Mutating a minibinder against a Tubby C-terminal domain-containing protein

The target was a Tubby C-terminal domain-containing protein from Bacillales.

Target sequence: MKNMINIRNERYDLKSYTYQAPVVKSSTAQIPIVDSENFKIGYVERYYKTVFHRIFDMWVGENKFFTNFRAFNSAGEKVVEAVKKNYTTKRSEYQFSVLHSPNKYLTLIAIQVGIDIINPVYKVSGSNITLAFKKEKLEWVKFYENNQEVGRWKISLKEKFRAHLVIEEAVTIQDPLFYAIAGQMLYFVGD

Starting minibinder: SISYEEFRDGLKEFLAENYPKVLNFLIKKGIDISDLDIDDEDEVVEFFLDYFEDKLQFFYFFFFA

The predicted pose of the binder on its target:
């Protein structure tokens, strides 16, 4: 595609997805995600390692502790997982596992960079892939490749926490569930 | 399913493993812990469980009953 068409296509050739995010952040409900034609492409959920982790988070952590997420395709196969790593209090870190092709997983590490804890930026790298996630004002999460925005995610409060994901067709990681999980992750970060 | 005592004991161990957060929570809530030896993690965690017995019973009922 020509460069002029690429600029237009970056605005026009976008894939859109929605799901009804849980109102309660500690919810472990399995939430279906649909595309723009309302076909289910998979499911996303927050999960805890044990019931004690969940109780402790609900009691002491104000739903902000142990923020792990995973997604399943329509066949019930786990295709994305984001695990919060045990850390110092200074830098947040997540390990992503992403099914890239049959029986081939990518591992990516998202590490918080800079000093802004309200609108954090994560450098995401691994498996010869480099991305960035940025939490911005008004609950937008933006995804970057080579310093160019390739997608965005938000929660709509007026739609009772409906999540909206938009990604360009030319993104490196093609599975939209990866970006949905990244959006959920960054929605919890900075609280 | 587990008994209440098994639940309490398991949660006690979990709280001890997360002691700095437990201590910080008690302080932030303004709960008087001046009579406790804060270097004795088991003493403070036991106090936590006793102080919040009603909430502990609620969680047991909610998840295991």
């Amino acid at each position: 595609m020509k460069n002029m068409i690429n600029i237009r296509n970056e605005r026009y050739d976008l894939k859109s997805y929605t799901y009804q995010a849980p109102v309660v952040k500690s919810s472990t409900a399995q939430i279906p995600i649909v595309d723009s034609e309302n076909f289910k492409i998979g499911y996303v959920e927050r999960y805890y390692k044990t019931v004690f982790h969940r109780i402790f988070d609900m009691w002491v952590g104000e739903n902000k502790f142990f923020t792990n997420f995973r997604a399943f395709n329509s066949a019930g196969e786990k295709v994305v997982e984001a695990v919060k790593k045990n850390y110092t209090t200074k830098r947040s870190e997540y390990q992503f596992s992403v099914l890239h092709s049959p029986n081939k997983y990518l591992t990516l590490i998202a590490i918080q960079v800079g000093i802004d804890i309200i609108n954090p930026v994560y450098k995401v790298s691994g498996s010869n892939i480099t991305l960035a996630f940025k939490k911005e004002k008004l609950e937008w999460v933006k995804f970057y490749e080579n310093n160019q925005e390739v997608g965005r995610w938000k929660i709509s409060l007026k739609e009772k926490f409906r999540a909206h994901l938009v990604i360009e067709e030319a993104v490196t990681i093609q599975d939209p569930l990866f970006y949905a999980i990244a959006g959920q992750m960054l929605y919890f970060v900075g609280d | 399913s587990i008994s209440y005592e098994e639940f309490r004991d398991g949660l006690k161990e979990f709280l001890a493993e997360n002691y700095p957060k437990v201590l910080n929570f008690l302080i932030k809530k303004g709960i008087d812990i001046s009579d406790l030896d804060i270097d004795d993690e088991d003493e403070v965690v036991e106090f936590f469980l006793d102080y919040f017995e009603d909430k502990l019973q609620f969680f047991y009922f909610f998840f295991f009953a």

All structures and outcomes here were predicted by a model, and none was measured in the lab.

The first step paired K21M with F59Y in the binder, and predicted binding was essentially unchanged. Met21 lay against the target's Phe56 and Phe65 as lysine had, and Tyr59 kept the old ring's contacts with target Ile55 and Trp59. The starting design remained the baseline.

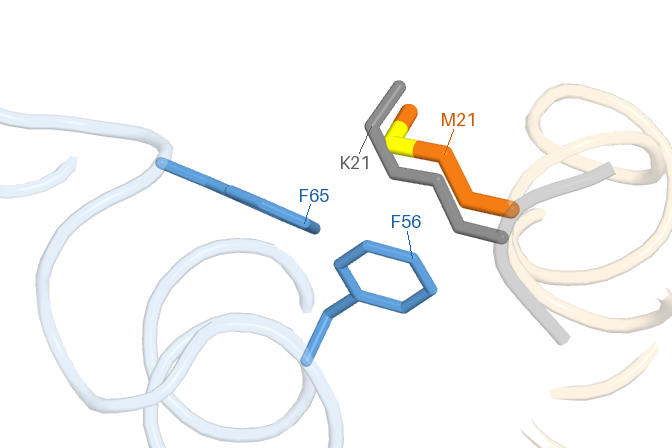
K21M beside target Phe56 and Phe65, with the old side chain in gray, the new one in orange and target residues in blue. The close-ups each come from a single predicted structure, whose polar contacts are dashed; the discussion ignores those that don't recur across predictions.

G10A and F14V, both in the binder's first helix, improved the modelled interface. Gly10 had only grazed the target's Phe52, whereas alanine rested against it. Val14 retained phenylalanine's target partners, Phe52, His53, Phe56 and Phe66. Elsewhere, binder Ile2, Leu11 and Asn18 reached target Phe52, Trp59 and Phe65, respectively. Adding a methyl while trimming a ring may have seated the helix better. The pair entered the baseline together.

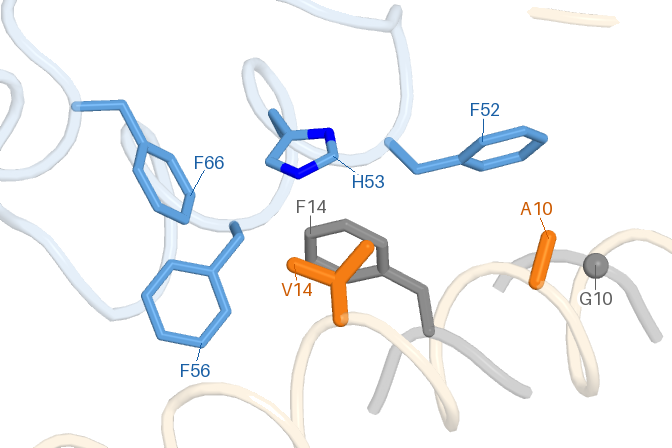
F14V and G10A with target Phe52, His53, Phe56 and Phe66.

Combining F7Y with L56I brought a large predicted loss. The binder's Phe7 had sat against target Phe52 and Ile55, while its Leu56 only brushed Trp59. The variant could not be placed reliably on the target. A hydroxyl among nonpolar neighbors or a more rigidly branched side chain in the third helix could have been responsible.

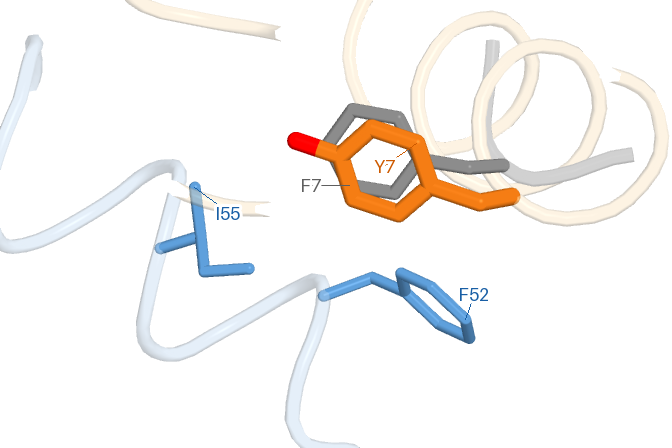
F7Y with target Phe52 and Ile55.

V14W with K55Y was computed to be strongly unfavorable, leaving no trustworthy binding arrangement. Binder Val14 had nestled among target Phe52, His53, Phe56 and Phe66, and binder Lys55 had lain along Trp59. Tryptophan may have been too bulky for that cluster, though the tyrosine could also have contributed.

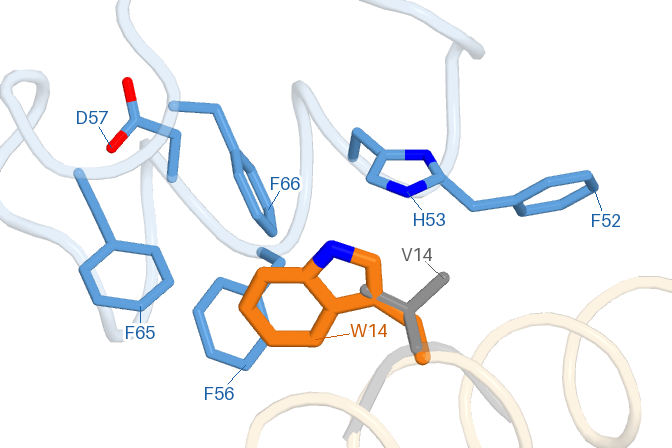
V14W, overlaid on the baseline pose, with target Phe52, His53, Phe56 and Phe66.

On its own, F48Y in the binder's third helix reduced predicted binding. Tyrosine preserved the contacts with target Trp59 and Val60 and even added a hydrogen bond to Trp59. That bond may not have repaid the cost of drawing a hydroxyl out of water into nonpolar surroundings. The baseline kept Phe48.

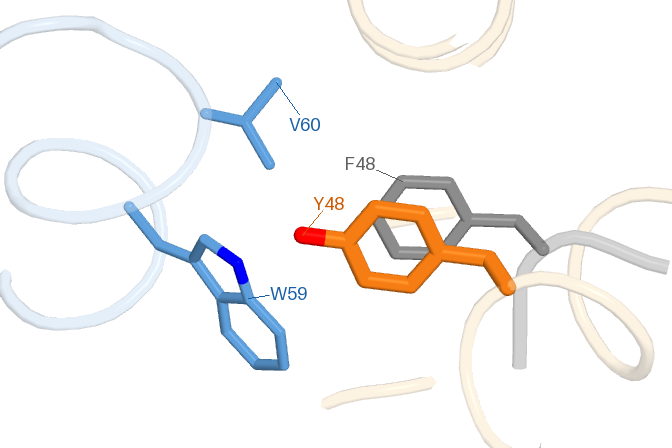
F48Y with target Trp59 and Val60.

The next step, F52D plus F63M, ranked far lower, and its position on the target was uncertain. The binder's Phe52 had leaned on target Trp59, and its Phe63 had covered Val51, Ile55 and Met58. Two rings left the interface at once, one giving way to a charge, and either change could have been costly.

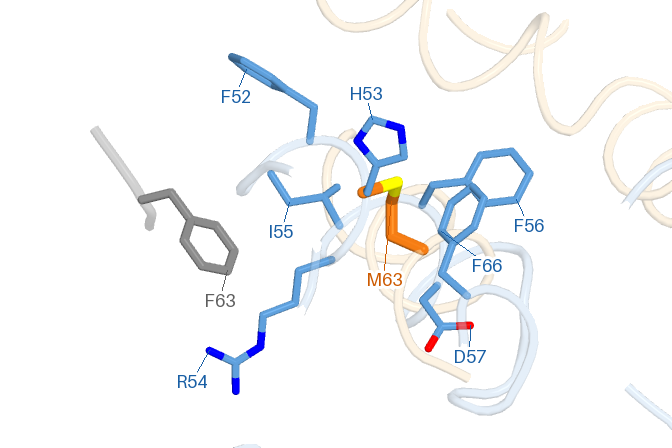
F63M, overlaid on the baseline pose, with target residues including Phe52, Arg54 and Ile55.

With F52H and F59H, the ranking hardly moved. Both binder histidines inherited the phenylalanines' contacts, His52 with target Trp59 and His59 with target Ile55 and Trp59. A flat ring apparently sufficed even when it was more polar. Neither mutation was kept.

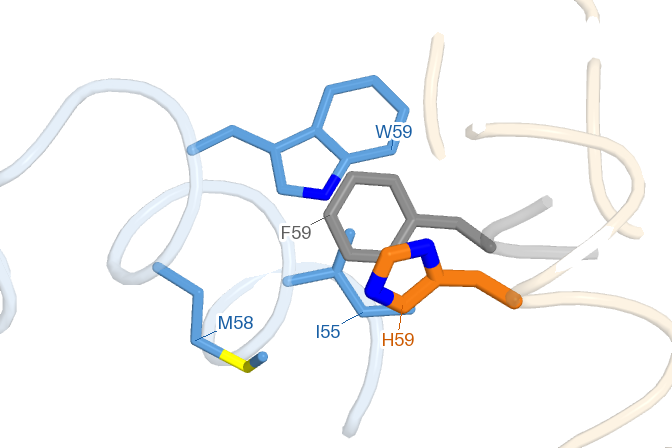
F59H with target Ile55, Met58 and Trp59.

F48I alone produced a predicted gain. Isoleucine still met the target's Trp59 but gave up Val60, while the binder's Leu15 gained a contact with Trp59. A smaller aliphatic side chain may have let the tryptophan settle more snugly between the binder's helices. Ile48 joined the baseline.

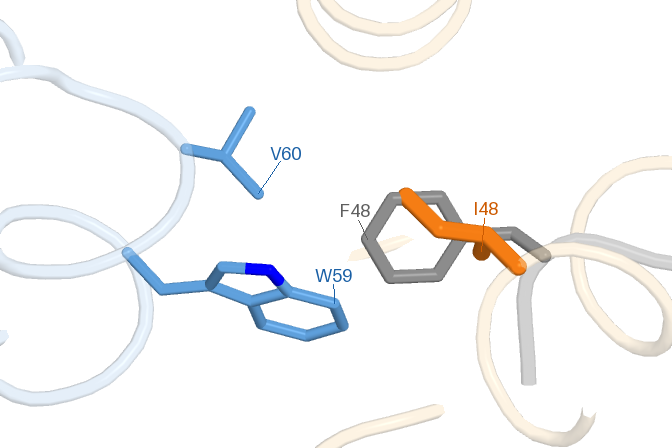
F48I with target Trp59 and Val60.

E17D together with F63Y made little difference to predicted binding. The binder's Glu17 had been in marginal contact with target His53, and the shorter aspartate had no consistent partner. Tyr63 held on to target Val51 and Ile55 but lost Met58. The baseline stood.

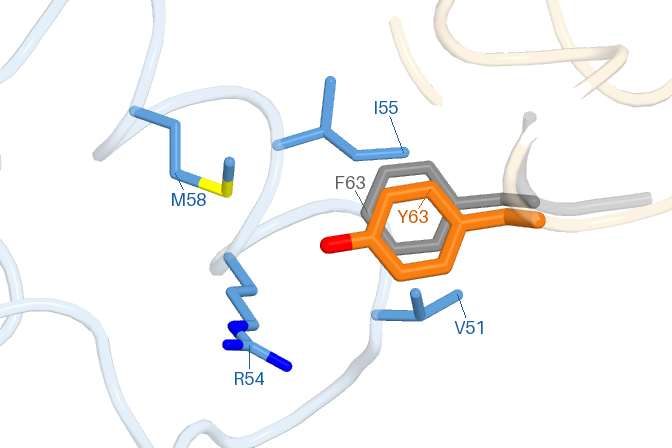
F63Y with target Val51, Arg54, Ile55 and Met58.

Under E17S and F63M, the modelled interface deteriorated sharply, and no dependable pose emerged. Binder Glu17 had offered little direct contact, whereas Phe63 had spanned target Val51, Ile55 and Met58. F63M had now appeared in two large losses, suggesting that a ring mattered here, although it was never tried alone.

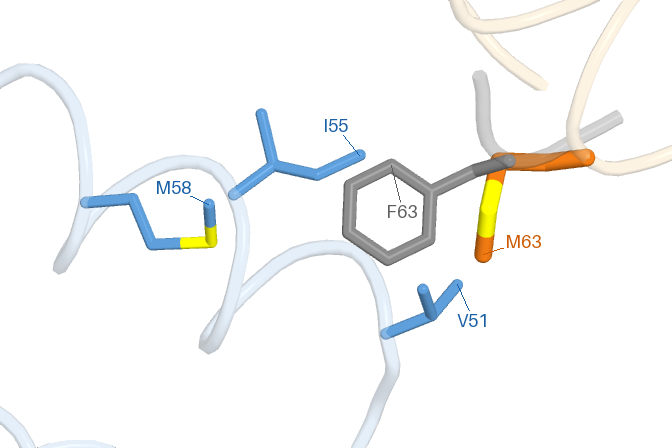
F63M with target Val51, Ile55 and Met58.

V22A and F59L ranked about level with the baseline, which stayed as it was. In the binder's second helix, Ala22 lost valine's contact with target Phe56. Leu59 still touched target Ile55 and Trp59, so an aromatic ring seemed dispensable there. Nearby, binder Phe64 picked up target Ile55 while Phe63 let go of Val51.

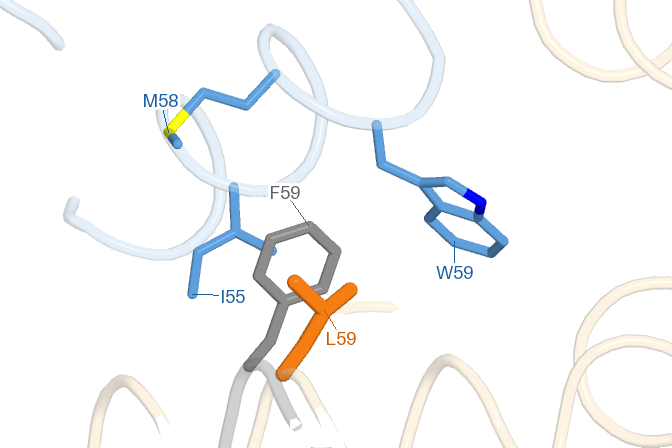
F59L with target Ile55, Met58 and Trp59.

Predicted binding fell steeply with L11S and F59E, and the model could not settle on a convincing complex. The binder's Leu11 and Phe59 had both pressed against target Ile55 and Trp59. A small polar group and a carboxylate were probably poor cover for that greasy surface, but their effects could not be separated.

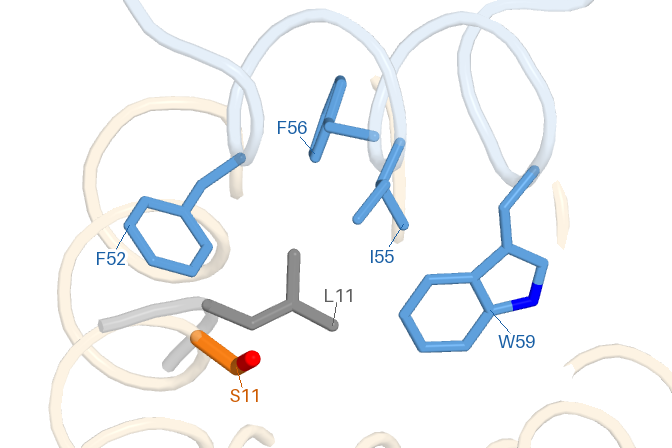
L11S, overlaid on the baseline pose, with target Phe52, Ile55, Phe56 and Trp59.

N18Y with I48M was computed to be favorable and became the new baseline. In the loop after the binder's first helix, Tyr18 kept asparagine's contacts with target Phe56, Phe65 and Phe66 and extended to Tyr87. Met48 touched target Trp59 as isoleucine had. The gain came although binder Val14 lost target Phe66, Lys21 lost target Val60, and Lys28 lost a salt bridge to target Glu62. A ring meeting an aromatic cluster was a plausible explanation, but methionine may have helped too.

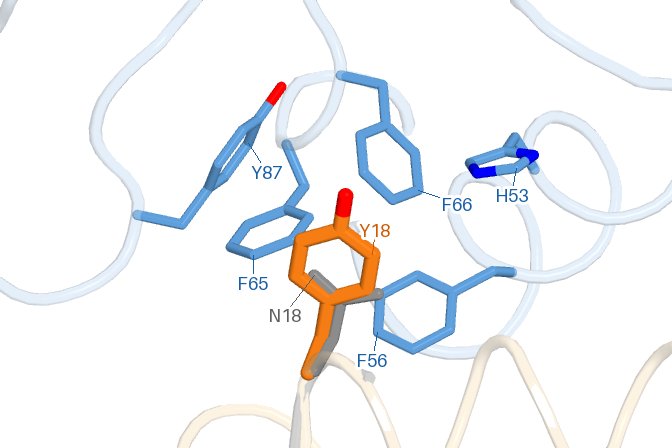
N18Y with target His53, Phe56, Phe65, Phe66 and Tyr87.

F59Y, this time by itself, left predicted binding about the same and was not carried forward. The binder's tyrosine met target Ile55 and Trp59 just as phenylalanine did. Unlike position 48, this site seemed indifferent to an added hydroxyl.

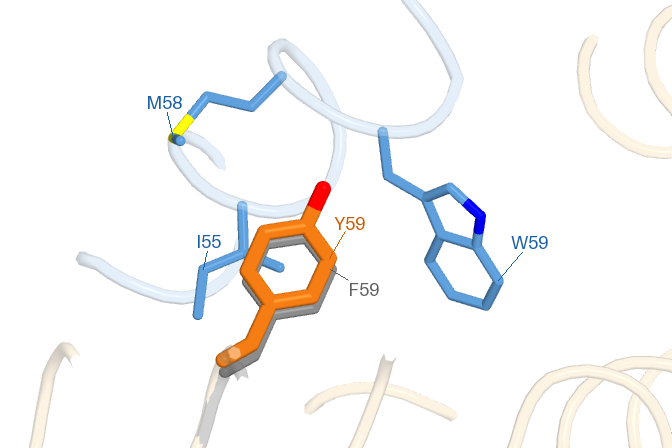
F59Y with target Ile55, Met58 and Trp59.

L11N and K55R gave a predicted loss. Binder Leu11 had packed against target Ile55 and Trp59, but asparagine only skimmed Phe52 and Ile55. Binder Arg55 kept lysine's contact with Trp59, and Lys21 regained target Val60. The weakened packing at position 11 was the likelier cause, consistent with the earlier serine variant, though neither polar replacement was isolated.

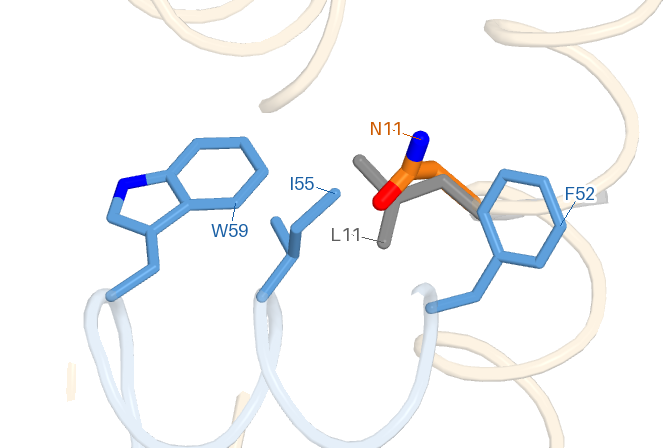
L11N with target Phe52, Ile55 and Trp59.

The best design overall carried G10A, F14V, N18Y and F48M, the last reached by way of isoleucine. It ranked far higher than the start and had a confidently modelled interface.

Final minibinder: SISYEEFRDALKEVLAEYYPKVLNFLIKKGIDISDLDIDDEDEVVEFMLDYFEDKLQFFYFFFFA

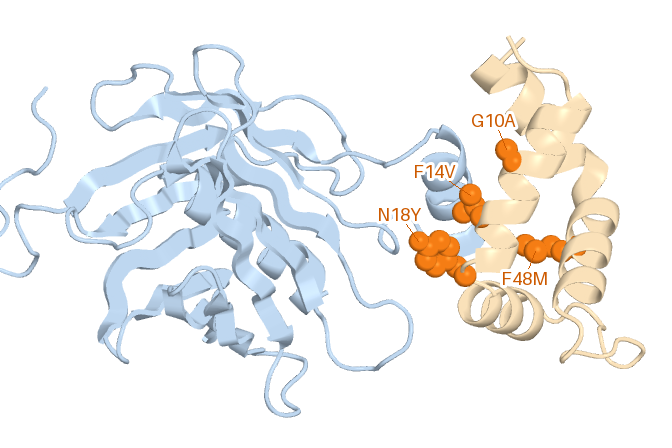
The final complex, with the target in pale blue, the binder in pale orange and side chains that differ from the start as orange spheres.

The predictions favored largely nonpolar cover for the target's helical patch of Val51, Phe52, Ile55, Phe56, Met58, Trp59 and Val60, extending to loop residues Phe65, Phe66 and Tyr87. Around Trp59, they favored an aliphatic side chain at binder position 48 and retaining leucine at 11. Small nonpolar residues at binder positions 10 and 14 did well together, as did Tyr18 alongside Met48. Rings were best retained at binder positions 7 and 63, while 59 accepted tyrosine and, in paired mutations, histidine or leucine.

The clearest thing to avoid was tyrosine at binder position 48, despite its hydrogen bond. On the weaker evidence of paired mutations, the predictions also disfavored polar residues at 11, acidic ones at 52 or 59, tyrosine at 7, tryptophan at 14 and methionine at 63.